# Mutating a nanobody at its interface with an XRE family regulator

The starting design is a 126-residue nanobody modelled with all three of its binding loops (CDRs) against an XRE family transcriptional regulator from Bacillales. All structures and changes in binding described here are predictions, not measurements.

Target: MVRAKLRMLRKQRGITQTFISGKLGFKHPSGYSNIENGRNGLSLEHAKIISDILGVPLEELTEDAKETFLSA

Starting design: QVQLVESGGGLVQAGGSLRLSCAASGRSLYGYILGWFRQAPGKEREIVGAISWAGTFTYYADSVRGRVTISRDYAQNTVYLQMNSLKPEDTAVYYCAAINFLARDEVPDPEAYQYWGQGTQVTVSS

This is the structural model for those sequences.
């Protein structure tokens, strides 16, 4: 399942998948693209980085990431 | 449009502690790094430390390392600067400022910051 909200926010801010993939520590753009298109899950660690990059609250990314973030 | 208001400054004895607050309004702080700067009389404004709102970036100047901690209160949209073991050379006006997360390589440079508070005076007596 494609994460349409995440894709919309990234495109709205003019940020490439390649840029985010590198900031998450991936060697290739597919690292992030697989998260955005729903092939891979979104960890809390990655959600925090995406939140700082895209300027969005964690709860807008995933409910699982929000729950873990609040417990920290 | 981010509005930043510092508070908590005052007179404190050497060796004491003080917590400064920086309340933000106008928009969410997500996507920003919140930096604390200080300026002593006759000196240039210098970075004290910074933290990104989601917490993936932190920075502390060597001059204060081990003595300060920056924290956040998400519900109050507020950033804190806890200062311990204060020295007379910590006397300065302290400023809260915000810079876009993507410009984090420029965190020590006050000229890179987009939003600034009015400043709060901290005076450390010996």
């Amino acid at each position: 399942m494609v994460r349409a909200k995440l894709r919309m926010l990234r495109k709205q801010r003019g940020i490439t998948q390649t840029f985010i993939s590198g900031k998450l520590g991936f060697k290739h753009p597919s690292g992030y693209s697989n998260i955005e298109n729903g092939r891979n899950g979104l960890s809390l660690e990655h959600a925090k980085i995406i939140s700082d990059i895209l300027g969005v609250p964690l709860e807008e990314l995933t409910e699982d990431a929000k729950e873990t973030f609040l417990s920290a | 449009q981010v509005q930043l208001v510092e508070s908590g400054g005052g007179l404190v004895q050497a060796g004491g502690s003080l917590r400064l607050s920086c309340a933000a309004s106008g928009r969410s702080l997500y996507g920003y790094i919140l930096g604390w700067f200080r300026q002593a009389p006759g000196k240039e404004r210098e970075i004290v430390g910074a933290i990104s709102w989601a917490g993936t970036f932190t920075y502390y100047a060597d001059s204060v390392r081990g003595r300060v901690t920056i924290s956040r209160d998400y519900a109050q949209n507020t950033v804190y600067l806890q200062m311990n073991s204060l020295k007379p050379e910590d006397t300065a006006v302290y400023y809260c400022a915000a810079i876009n997360f993507l410009a984090r390589d420029e965190v020590p440079d006050p000229e890179a910051y987009q939003y600034w508070g009015q400043g709060t005076q901290v005076t450390v007596s010996s």

Residues are numbered sequentially along each chain, without an antibody numbering scheme. In CDR1, Tyr30 rests on the target's Gly55–Val56–Pro57 loop. In CDR2, Ser52, Ala54 and Thr56 hydrogen-bond to the target's helical Asp52, with Ala54 also lying against Lys48 and Asp52, and Thr56 against Lys48 and Ile49. In CDR3, Phe101 meets the target's Asp52 and Ile53, Leu102 its Phe19 and Ile53, and Arg104 its Lys23. This design is the first baseline, the best so far, against which candidates are judged. Mutations always refer to the binder.

## 1. Y30V+G31L+G55K+T56Y

The Y30V+G31L+G55K+T56Y variant is predicted to be far less able to bind the target. No reliable pose emerges. The mutations remove the ring from the target's loop, enlarge two glycines at the interface edge, and replace a threonine bonded to the target's Asp52. Their effects cannot be separated.

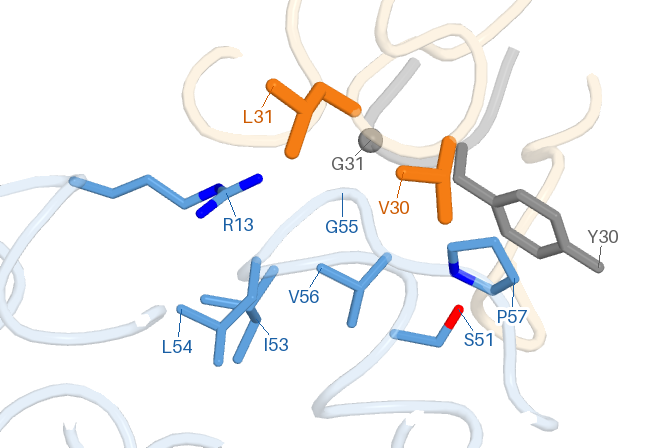
Y30V+G31L overlaid on the baseline pose near the target's Gly55, Val56 and Pro57, with old side chains gray, new ones orange and target residues blue. Only one of the repeated predictions is pictured each time, with dashes for its possible hydrogen bonds; some don't hold up in repeat predictions, and the text doesn't count them.

## 2. Y30F

With Y30F, predicted binding suffers. Phenylalanine keeps the ring that covers the target's Gly55, Val56 and Pro57, yet the pose becomes uncertain. The missing hydroxyl may matter, although the tyrosine shows no hydrogen bond to the target that would explain the loss.

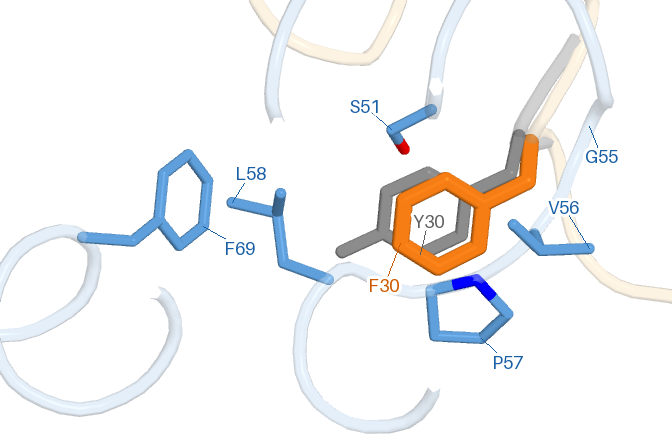
Y30F overlaid on the baseline pose beside the target's Gly55, Val56 and Pro57.

## 3. W53K+T56Y

If W53K+T56Y were made, binding would probably be severely compromised. Trp53 only grazes the target's Asp52, whereas Thr56 bonds to it through both backbone and side chain. Lysine could in principle pair with that aspartate, but tyrosine may be too bulky for the threonine's place. The model finds no convincing arrangement.

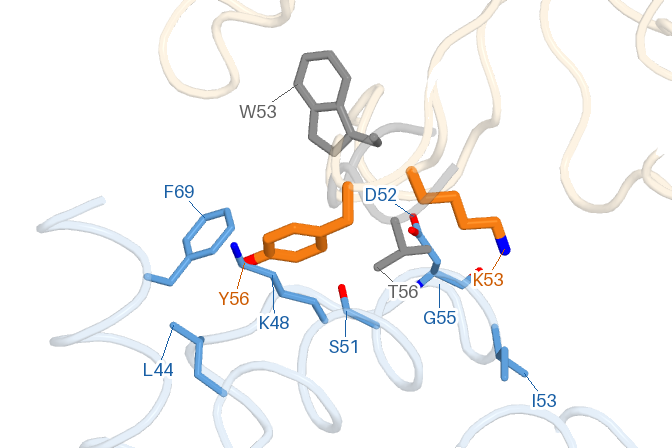
W53K+T56Y overlaid on the baseline pose near the target's Lys48 and Asp52.

## 4. G31Y+F57L+F101W+R104K

G31Y+F57L+F101W+R104K is expected to leave the binder much less able to bind. Larger rings replace Gly31 and Phe101, both near the target's Asp52, so crowding is plausible. The peripheral Phe57 also shrinks, and Lys104 retains the charge that faces the target's Lys23. Without a dependable pose, the cause remains open.

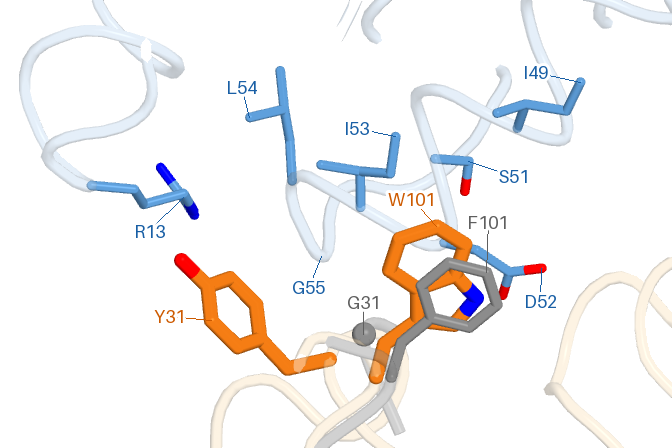
G31Y+F101W overlaid on the baseline pose near the target's Asp52 and Ile53.

## 5. G31H+G55K+T56Y+L102M

For G31H+G55K+T56Y+L102M, computed binding falls sharply. The placement is again unresolved. Methionine preserves the hydrophobic character of Leu102, which contacts the target's Phe19 and Ile53, but two glycines gain side chains. T56Y recurs, as in two earlier losses, though never alone.

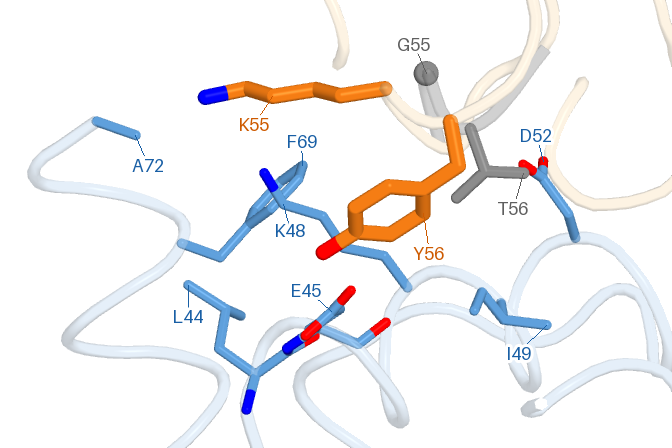
G55K+T56Y overlaid on the baseline pose near the target's Lys48, Ile49 and Asp52.

## 6. T56I

If T56I were made, binding would probably be greatly weakened. Isoleucine branches like threonine but is larger and has no hydroxyl to offer the target's Asp52. No credible pose remains, suggesting that hydrophobic bulk beside the target's Lys48 and Ile49 cannot replace that hydrogen bond.

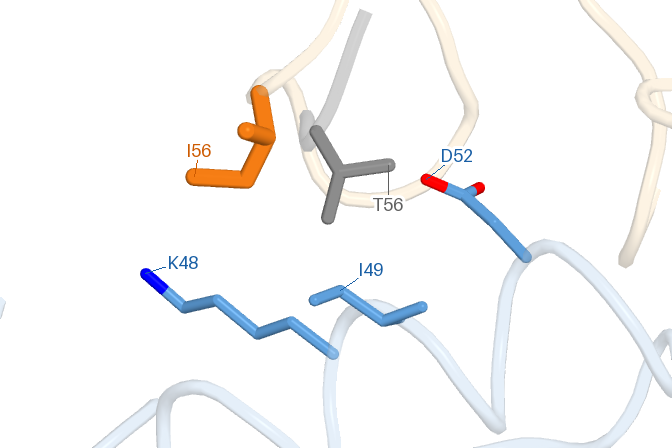
T56I overlaid on the baseline pose beside the target's Lys48, Ile49 and Asp52.

## 7. G31Q+G55Q+F101K+R104Q

The G31Q+G55Q+F101K+R104Q variant is predicted to bind far less well. Glutamine at 104 removes a like charge near the target's Lys23, but two glycines are enlarged and a charged chain replaces the ring against its Ile53. Lost hydrophobic contact may contribute, though the pose is too uncertain to tell.

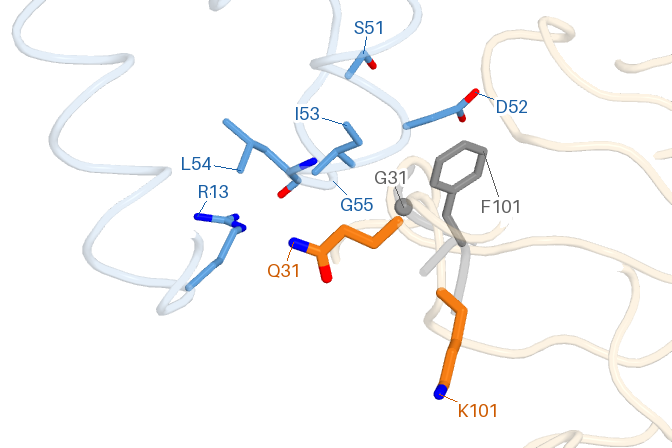
G31Q+F101K overlaid on the baseline pose near the target's Asp52 and Ile53.

## 8. T56S

With T56S, predicted binding improves. Serine keeps both hydrogen bonds to the target's Asp52 and still lies against Lys48 and Ile49. Elsewhere, Ala54 loses its packing against the target's Asp52, and Leu102 against Ile53. The contacts therefore do not explain the gain, although shedding a methyl group may let the hydroxyl settle more easily. T56S enters the baseline.

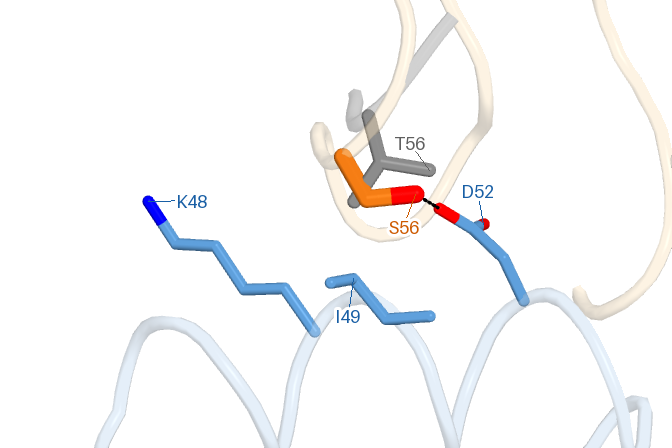
T56S beside the target's Lys48, Ile49 and Asp52.

## 9. Y30N+S52D+A54P+S56A

If Y30N+S52D+A54P+S56A were made, binding would probably be badly impaired. The model cannot place this variant with confidence. Aspartate brings a like charge toward the target's Asp52, proline lacks a backbone NH to donate, and alanine lacks a hydroxyl. All three CDR2 partners of that aspartate are thus altered, and the CDR1 ring is gone too.

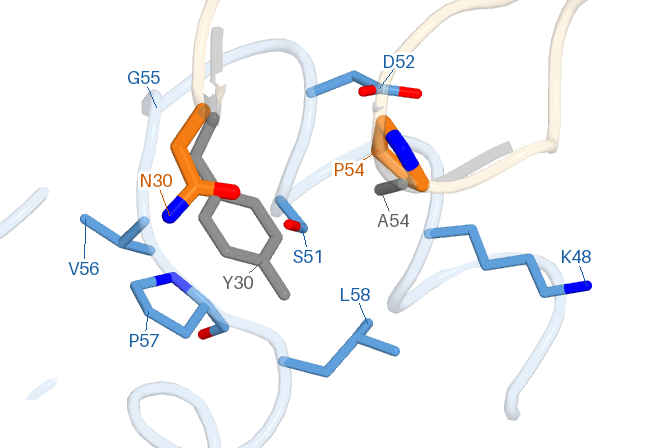
Y30N+A54P overlaid on the baseline pose near the target's Lys48, Asp52 and Pro57.

## 10. E111S

The E111S variant is predicted to be about as able to bind as the baseline. Neither glutamate nor serine at this CDR3 position makes lasting contact with the target, which probably explains the indifference. The mutation is not retained.

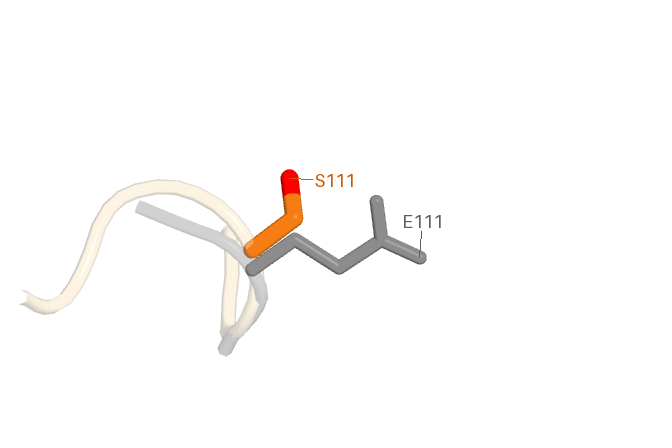
E111S, with no target residue near enough to be drawn.

## 11. R104L+E106Y

With R104L+E106Y, computed binding improves. Arg104 holds a positive charge near the target's Lys23, whereas leucine is neutral and makes no persistent contact. CDR3 position 106 stays clear of the target before and after. Relief of repulsion is a plausible reason, but neither mutation is tested alone. Both join the baseline.

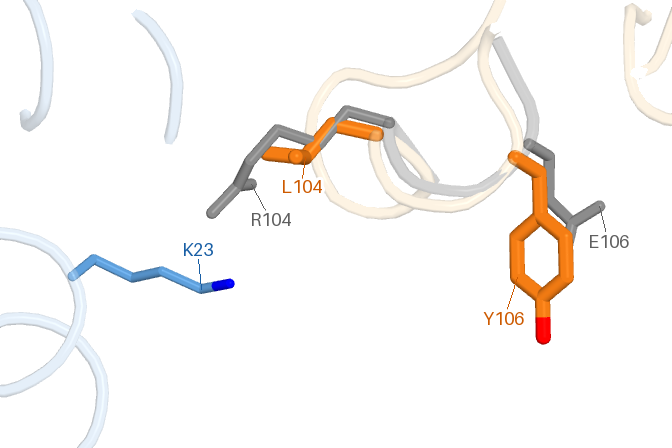
R104L+E106Y near the target's Lys23.

## 12. G31Y+S52R+F101L+L102N

If G31Y+S52R+F101L+L102N were made, binding would probably be far weaker. Arginine could attract the target's Asp52, but is much longer than the serine bonded there. Gly31 gains a ring, while the CDR3 pair covering the target's Phe19 and Ile53 becomes smaller and more polar. No trustworthy pose distinguishes these effects.

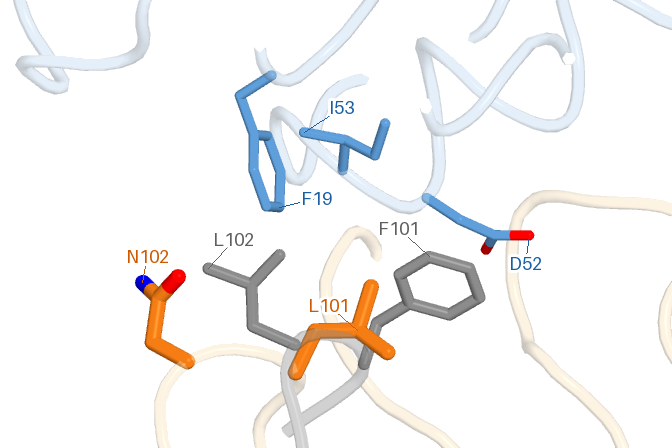
F101L+L102N overlaid on the baseline pose near the target's Phe19, Asp52 and Ile53.

## 13. Y30S+A54D+G55V+S56G

Y30S+A54D+G55V+S56G is expected to leave the binder much less able to bind. Its position on the target is unclear. The ring at 30 and hydroxyl at 56 disappear, a branched residue replaces the binder's Gly55, and a negative charge arrives near the target's Asp52. Any of these could contribute.

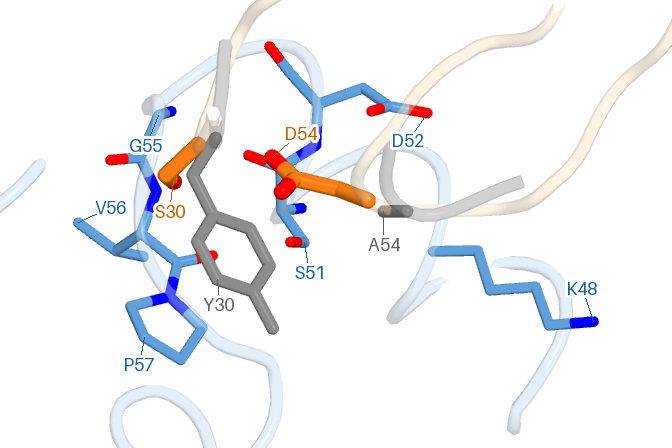
Y30S+A54D overlaid on the baseline pose near the target's Lys48, Asp52 and Val56.

## 14. Y30S+G55H

For Y30S+G55H, predicted binding suffers heavily. Serine offers a hydroxyl but probably too little surface to cover the target's loop. Histidine adds bulk where the binder's Gly55 merely brushes the target's Lys48 and Asp52. No firm pose results, and this pair alone cannot apportion the loss.

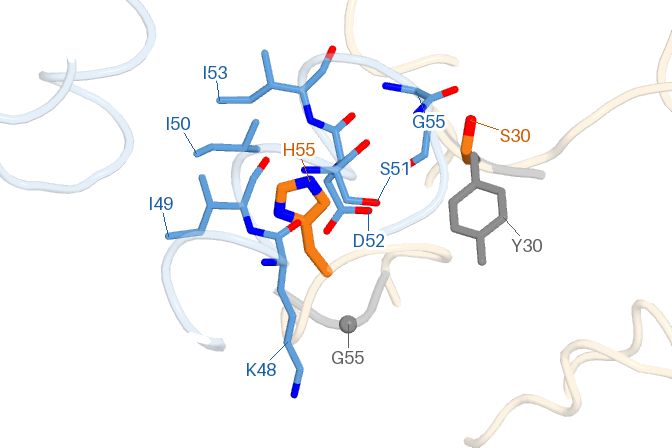
Y30S+G55H overlaid on the baseline pose near the target's Lys48, Asp52 and Val56.

## 15. Y30W+A54Q+I99L+A103R

If Y30W+A54Q+I99L+A103R were made, binding would probably be improved. Tryptophan covers the same target loop as tyrosine, with a broader ring. Gln54 keeps alanine's backbone bond to the target's Asp52 and its contact with Lys48, while reaching Leu58 and Ser51 and hydrogen-bonding to the latter. Positions 99 and 103 in CDR3 have no stable target contact in either form. The glutamine's reach is an attractive explanation, but is not isolated. All four mutations enter the baseline.

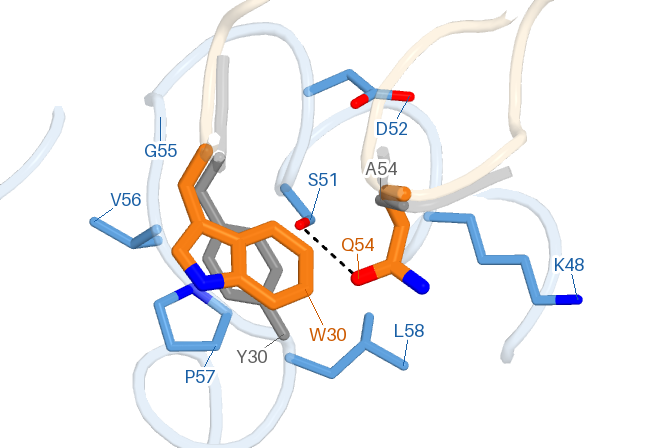
Y30W+A54Q beside the target's Lys48, Ser51, Asp52 and Gly55 to Leu58.

## 16. G55H

The G55H variant is predicted to be far less able to bind. The binder's Gly55 makes only glancing contact with the target's Asp52, yet replacing it alone leaves no reliable pose. Glycine may permit a backbone turn that aligns its hydrogen-bonding neighbours, or there may be no room for a side chain. Either reading fits the losses in every candidate mutated here.

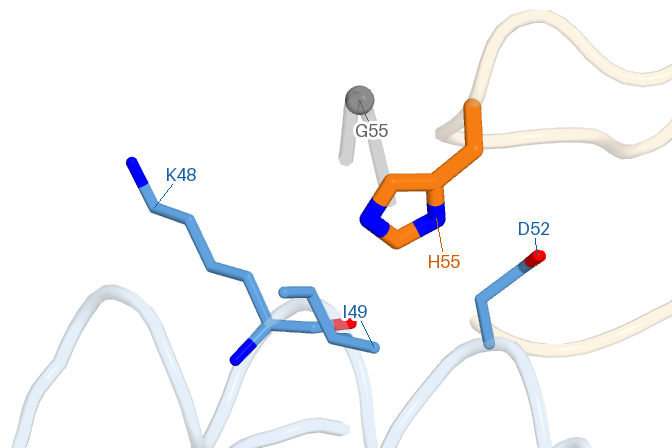
G55H beside the target's Lys48, Ile49 and Asp52.

## What the predictions favor

The best design is candidate 15, carrying Y30W+A54Q+T56S+I99L+A103R+R104L+E106Y. Its interface is modelled with confidence, and its predicted binding is far better than that of the starting design.

Final design: QVQLVESGGGLVQAGGSLRLSCAASGRSLWGYILGWFRQAPGKEREIVGAISWQGSFTYYADSVRGRVTISRDYAQNTVYLQMNSLKPEDTAVYYCAALNFLRLDYVPDPEAYQYWGQGTQVTVSS

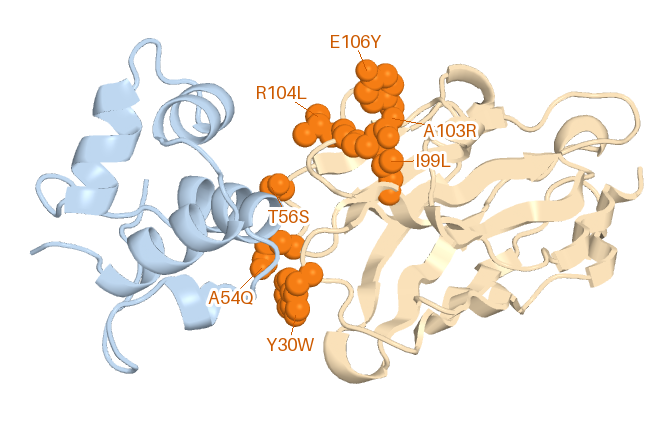
The final complex, with the target pale blue, the binder pale orange and side chains that differ from the start as orange spheres.

The predictions favor a binder organized around the target's Asp52, held by hydrogen bonds from Ser52, the backbone of residue 54 and a small hydroxyl-bearing residue at 56, preferably serine. Glycine is favored at binder position 55, and glutamine at 54 extends the interface to the target's Ser51 and Leu58. On either side, tyrosine or tryptophan at 30 covers the target's Gly55–Pro57 loop, while hydrophobic Phe101 and Leu102 together cover its Ile53 and Phe19.

Single mutations argue against phenylalanine at 30, histidine at 55 and isoleucine at 56. More tentatively, since the evidence comes from combinations, the predictions discourage enlarging Gly31, putting polar residues at 101 or 102, and placing like charges near the target's Asp52 or Lys23.